Side-chain preferences at a nanobody interface with a clostridial DUF5659 protein

The starting design is a nanobody (VHH) modelled against a DUF5659 domain-containing protein from Clostridium, with its CDR2 loop lying along the target's N-terminal strand and its CDR1 and CDR3 loops reaching a neighboring helix. All structures and outcomes here are computed, so each verdict reflects a predicted interface and not a measured affinity. Residues are numbered sequentially along each chain, without an antibody numbering scheme.

Target sequence: MTLNIFDNDVACLLLSSNINSLEFEIVKSDDNIVFFKFELDEDCYQDALKLIEKYKVGEVEVNLRKYNFNRKALLKKISRLKNAQ

Starting design: QLQLQESGPGLVKPSETLSLTCTVSGGSISSSNYNWGWIRQPPGKGLEWIGDIYVGVFAKYNPSLENRVTISVDTSKNQFSLKLSSVTAADTAVYYCARSTGLDERSLLNGVRGQGTLVTVSS

The binder's Ala59 pairs its backbone with target Asn4 and rests against Phe6, while binder Val57 makes main-chain hydrogen bonds with target Phe6 and Asp7 and lies against Asp7 and Val10. Binder Phe58 covers the target's Leu3, Ile5 and Ile52, and binder Lys60 meets Leu3 and Leu49. Along the helix, target Lys56 is engaged by the binder's Asn33 and Tyr54, and target Ile52 and Glu53 by the binder's Leu103. Framework residue Glu66 hydrogen-bonds to target Thr2. Each mutant is compared with its parent, the best design up to that point.

The double mutant V57I with T101R is computed to be favorable. In CDR2, Ile57 keeps valine's packing against target Asp7 and Val10 and its main-chain bond to Phe6, though not the one to Asp7. In CDR3, Thr101 only grazes target Glu53 and Lys56, whereas Arg101 forms a backbone hydrogen bond with Lys56. Binder Lys60 also gains contact with target Tyr45, and binder Pro63 with target Met1. Either mutation could account for the gain, and both are carried forward.

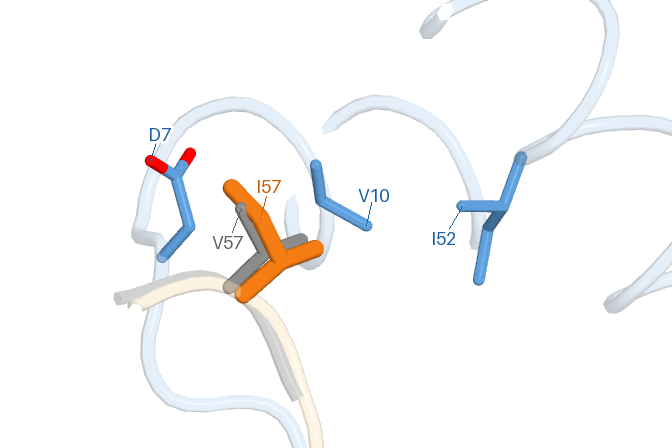
The V57I site, with the old side chain in gray, the new one in orange, and target Asp7, Val10 and Ile52 in blue. Dashes in these pictures mark polar contacts in a single prediction; the discussion ignores those that don't recur across predictions.

Combining D104W and E105L in CDR3 is computed to be strongly unfavorable. Trp104 makes little more of target Leu49 than aspartate does, although Leu105 settles against target Met1 and Tyr45, which glutamate scarcely reaches. Meanwhile the binder's Lys60, Pro63 and Leu103 lose interactions with target Leu3, Met1 and Glu53, respectively. The added bulk may displace the loop, but this pair alone cannot apportion the cost.

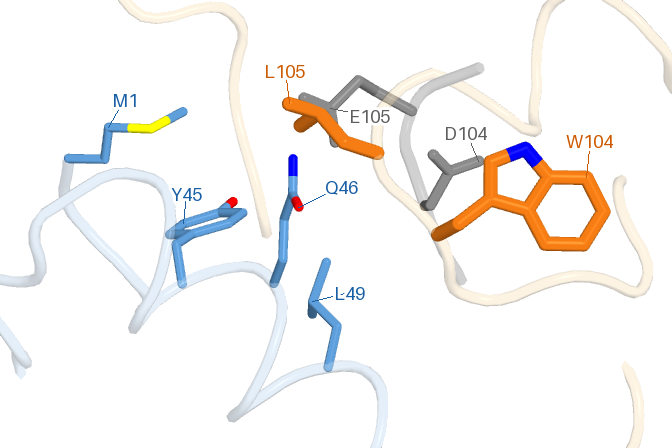
D104W and E105L with target Met1, Tyr45, Gln46 and Leu49.

L103H is also computed to be unfavorable by a large margin. In the parent, Leu103 lies against target Ile52 and Glu53 and shares a backbone hydrogen bond with the latter. The mutant cannot be placed reliably on the target, so its contacts are unknown. A plausible inference is that a polar imidazole ring suits this part of the helix poorly compared with an aliphatic side chain.

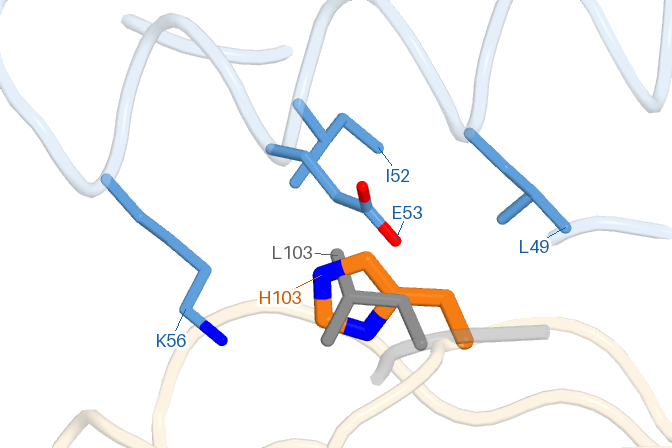
L103H beside target Leu49, Ile52, Glu53 and Lys56.

The CDR2 mutation Y54F is computed to be unfavorable. The parent's Tyr54 touches both Ile52 and Lys56 of the target, while phenylalanine retains only Lys56. The backbone hydrogen bonds from binder Asn33 to target Lys56 and from binder Leu103 to target Glu53 disappear, as does the contact of binder Lys60 with target Leu3. Since only a hydroxyl is removed, that group may help position the ring, although no hydrogen-bond partner for it is evident on the target.

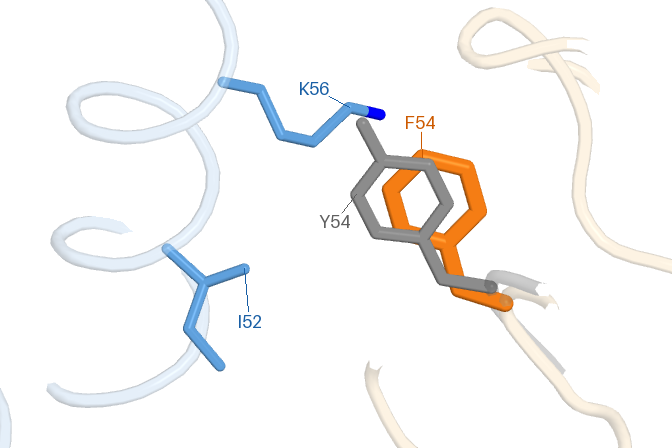
Y54F next to target Ile52 and Lys56.

Made on its own, E105L gives an unfavorable computed result. Leucine turns glutamate's marginal contact with target Tyr45 into real packing, and binder Leu103 gains contact with target Lys56. However, the interactions of binder Asn33, Lys60 and Leu103 that lapse with Y54F lapse here too, which may outweigh the local gain. The penalty is smaller than for the earlier pair, suggesting that D104W adds a cost there.

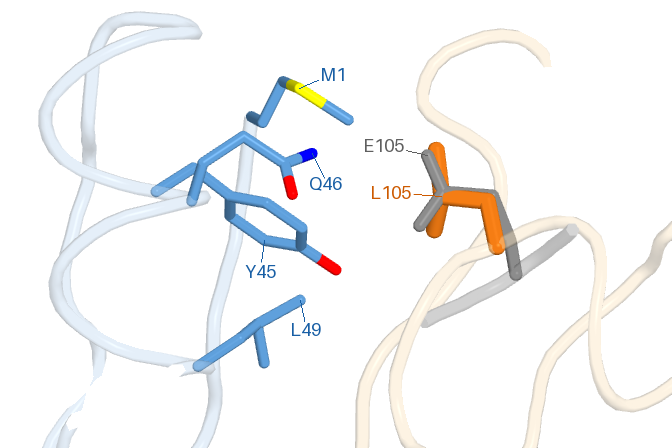
E105L among target Met1, Tyr45, Gln46 and Leu49.

Together, Y54D and A59Q are computed to be strongly unfavorable. They replace the ring that lies against target Ile52 and Lys56 and the small side chain that meets target Phe6, and no dependable bound arrangement emerges. Aspartate might be repelled by target Glu53, or glutamine might crowd the paired strands, but the two effects cannot be separated.

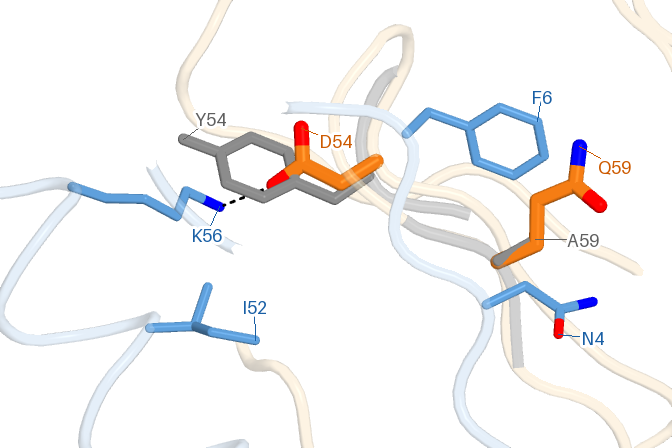
Y54D and A59Q with target Asn4, Phe6, Ile52 and Lys56.

In CDR3, G102I is computed to be unfavorable. Glycine and isoleucine alike only brush target Glu53, so the contacts do not explain the result. The loop may need a backbone conformation that glycine adopts more easily than a β-branched residue.

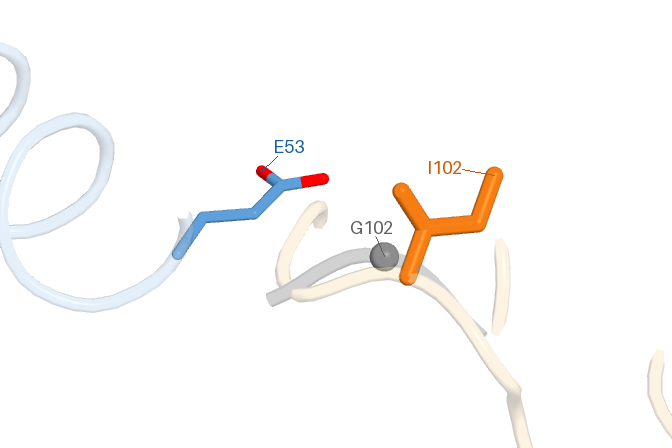
G102I near target Glu53.

The computed effect of Y54R is unfavorable. Arginine forms a salt bridge with target Glu53, but gives up tyrosine's packing against Ile52 and Lys56 and brings a positive charge close to that lysine. The binder's Asn33, Ile57 and Lys60 also lose interactions with target Lys56, Val10 and Leu3, respectively. Where opposite charges sit together on the target, a charged partner seems to pay for attraction to one with repulsion from the other.

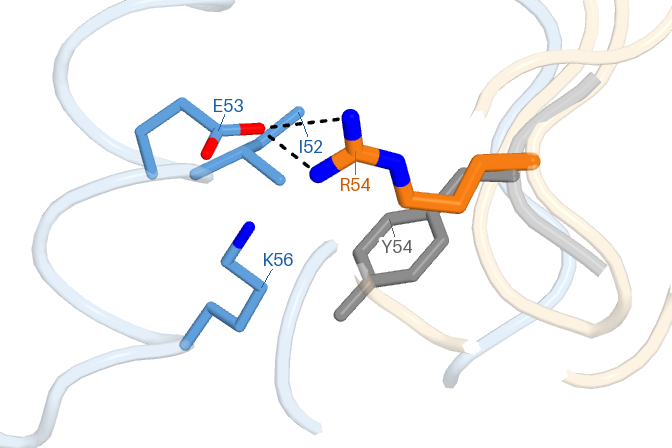
Y54R alongside target Ile52, Glu53 and Lys56.

E105F is computed to be favorable and becomes part of the parent. Where glutamate hardly engages the target, Phe105 lies against Met1 and makes a backbone hydrogen bond with Tyr45. Further contacts form around it: binder Trp49 with target Met1, binder Phe58 with target Leu49, and a hydrogen bond from binder Asp104 to target Tyr45. Because leucine is unfavorable here, hydrophobicity alone appears insufficient, and the broad, flat ring probably fits this surface better.

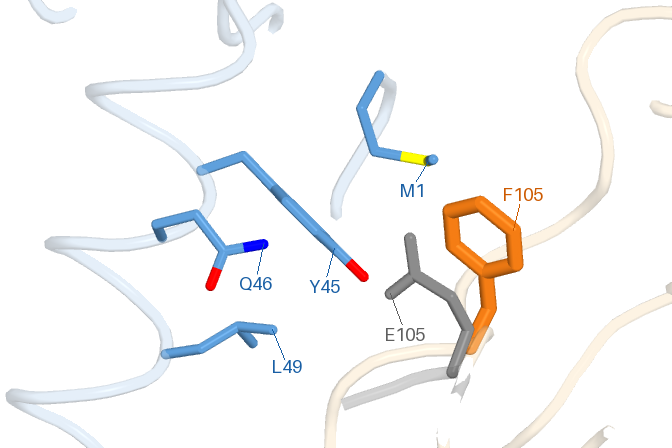
E105F among target Met1, Tyr45, Gln46 and Leu49.

On this new parent, A59T is computed to be favorable and is likewise retained. Threonine preserves alanine's main-chain pairing with target Asn4 and its contact with Phe6, and adds a side-chain hydrogen bond to Asn4. A small hydroxyl-bearing residue that is well suited to β-strands thus seems to reinforce the existing pairing.

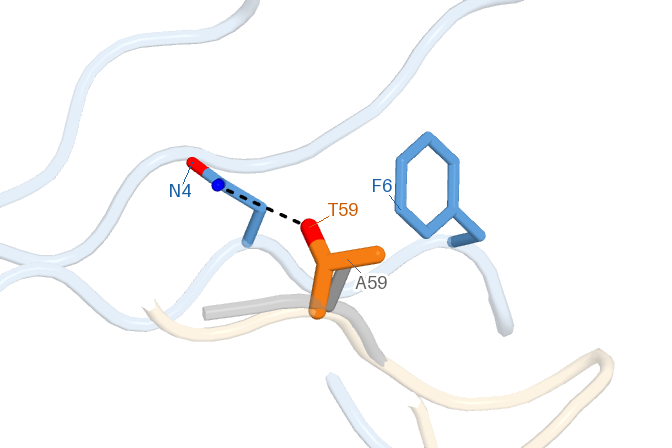
A59T beside target Asn4 and Phe6.

The CDR3 mutant R106P is computed to be unfavorable. Arg106 forms a salt bridge with target Glu42, whereas proline has no persistent contact with the target. Binder Asp104 loses its hydrogen bonds to target Tyr45 and Gln46, and binder Trp49 leaves target Met1. Both the missing charge and proline's constraint on the loop backbone may contribute.

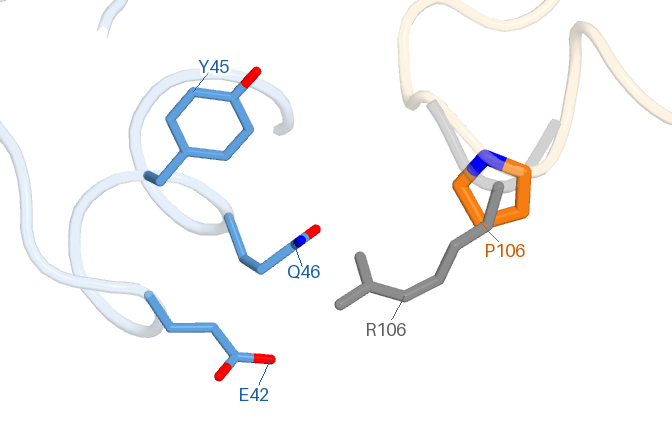
R106P with target Glu42, Tyr45 and Gln46.

Pairing I57Y with K60G is computed to be strongly unfavorable. Tyr57 keeps the main-chain bond to target Phe6 but not isoleucine's packing against Asp7 and Val10. Gly60 only skims target Thr2 and Tyr45, where lysine lies across Leu3, Tyr45 and Leu49. Binder Ser32 and Tyr61 gain backbone hydrogen bonds with target Lys56 and Thr2, respectively, but binder Arg101 loses its bond to Lys56, and binder Asp104 its interactions with Tyr45 and Leu49. Lost side-chain packing is the likely cause, though neither mutation is isolated.

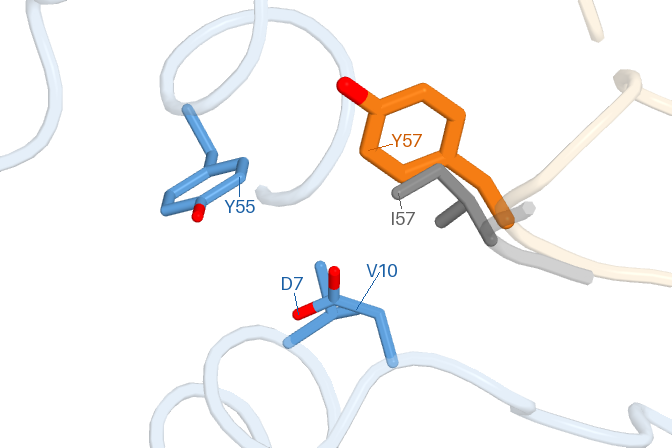
The I57Y site with target Asp7, Val10 and Tyr55.

For T59I, the computed outcome is unfavorable. Isoleucine keeps the main-chain pairing with target Asn4 and the contact with Phe6, but cannot make threonine's side-chain hydrogen bond. Binder Glu66 gains packing against target Thr2, while binder Trp49 loses target Met1 and binder Asp104 loses target Tyr45 and Leu49. As both residues are β-branched, threonine's advantage probably lies in its hydroxyl, perhaps helped by its smaller size.

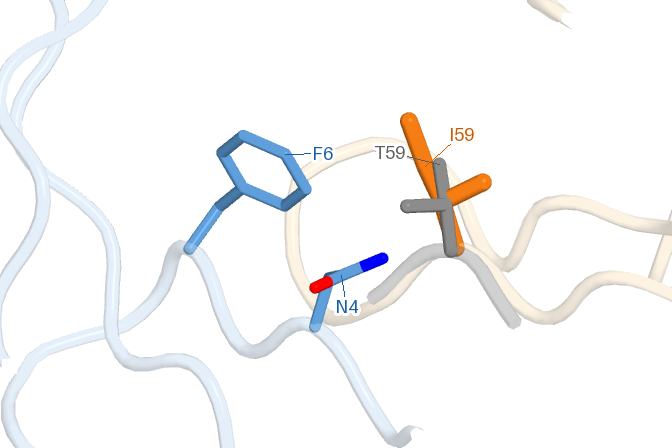
T59I beside target Asn4 and Phe6.

G56T is computed to be neutral, and the parent keeps its glycine. Either residue makes only glancing contact with target Phe6 and Asp7, which suggests that this CDR2 position has room for a small side chain but little to offer it.

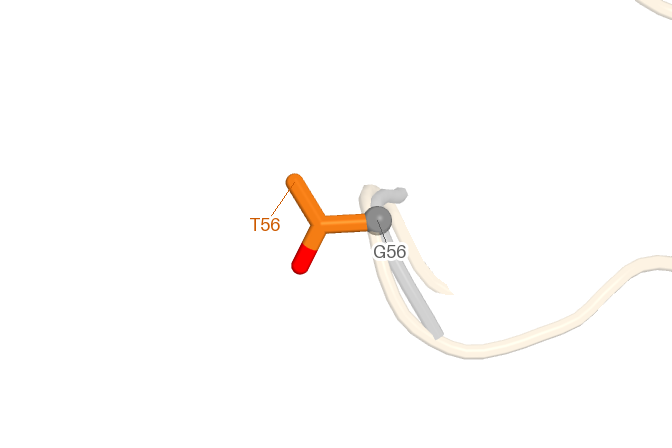
The G56T site, with no target residue near enough to be drawn.

In CDR1, N33D leaves the computed result essentially unchanged and is not adopted. Aspartate keeps asparagine's backbone hydrogen bond with target Lys56, and binder Leu103 gains contact with the same lysine. No salt bridge appears, which may be why the added negative charge brings no clear benefit.

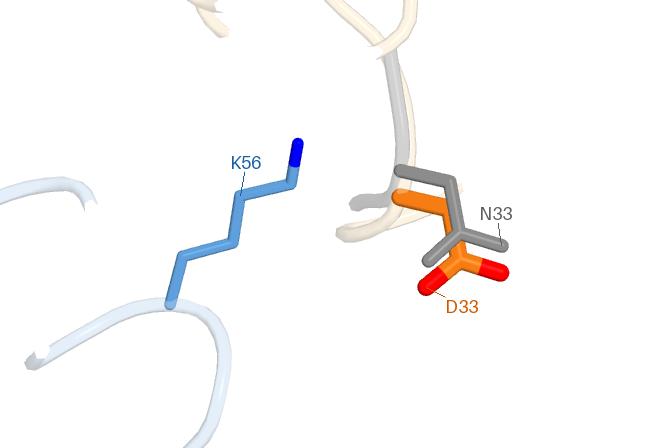
N33D near target Lys56.

The mutation I57L is computed to be strongly unfavorable. The parent's Ile57 bonds to the backbone of target Phe6 and fits against Asp7 and Val10, whereas the leucine mutant yields no trustworthy model of the complex. The two side chains are isomers, so shape is the probable cause. Valine and isoleucine both support this contact and both branch at the β-carbon, which may help hold CDR2 in an extended conformation.

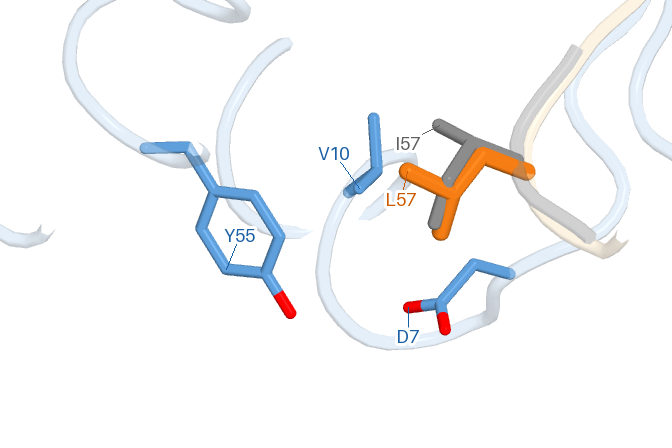
I57L with target Asp7, Val10 and Tyr55.

The best design overall carries V57I, A59T, T101R and E105F. It is computed to be far more favorable than the starting design, and its interface is predicted with confidence.

Final design: QLQLQESGPGLVKPSETLSLTCTVSGGSISSSNYNWGWIRQPPGKGLEWIGDIYVGIFTKYNPSLENRVTISVDTSKNQFSLKLSSVTAADTAVYYCARSRGLDFRSLLNGVRGQGTLVTVSS

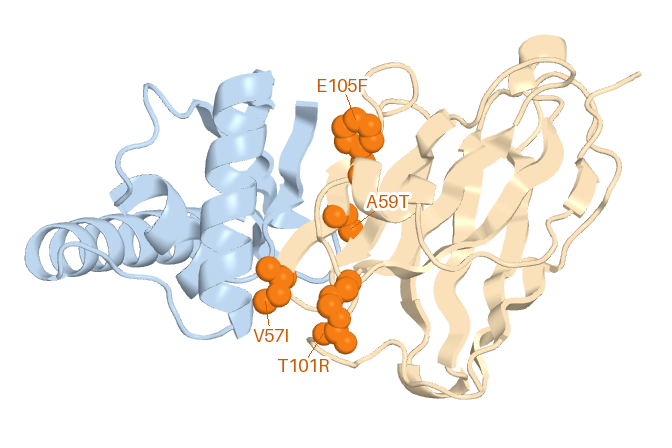
The whole final complex, with the target in pale blue, the binder in pale orange, and the side chains that differ from the start as orange spheres.

The predictions favor a binder that pairs CDR2 with the target's N-terminal strand and the loop after it, while covering the adjacent helix. In CDR2, they favor a β-branched aliphatic residue at position 57, against target Asp7 and Val10, and threonine at 59 to hydrogen-bond with target Asn4. Tyrosine at 54, beside target Lys56, is preferred to phenylalanine or arginine. Binder Phe58 and Lys60 span the nonpolar surface between strand and helix, including target Leu3 and Leu49, although neither is varied alone.

In CDR3, the predictions favor glycine at 102, leucine at 103 against target Ile52 and Glu53, an aromatic ring at 105 against target Met1 and Tyr45, and arginine at 106 opposite target Glu42. Binder Asp104 supplies hydrogen bonds to target Tyr45 and Gln46, and binder Arg101 bonds with target Lys56, though their individual contributions are less certain. Binder positions 33 and 56 tolerate the substitutions tried. The predictions disfavor trading fitted packing for polar or charged groups, restricting the CDR3 backbone, and adding hydrophobic bulk that costs neighboring hydrogen bonds. Even a similar-looking side chain, such as leucine for isoleucine at 57, cannot be assumed to fit.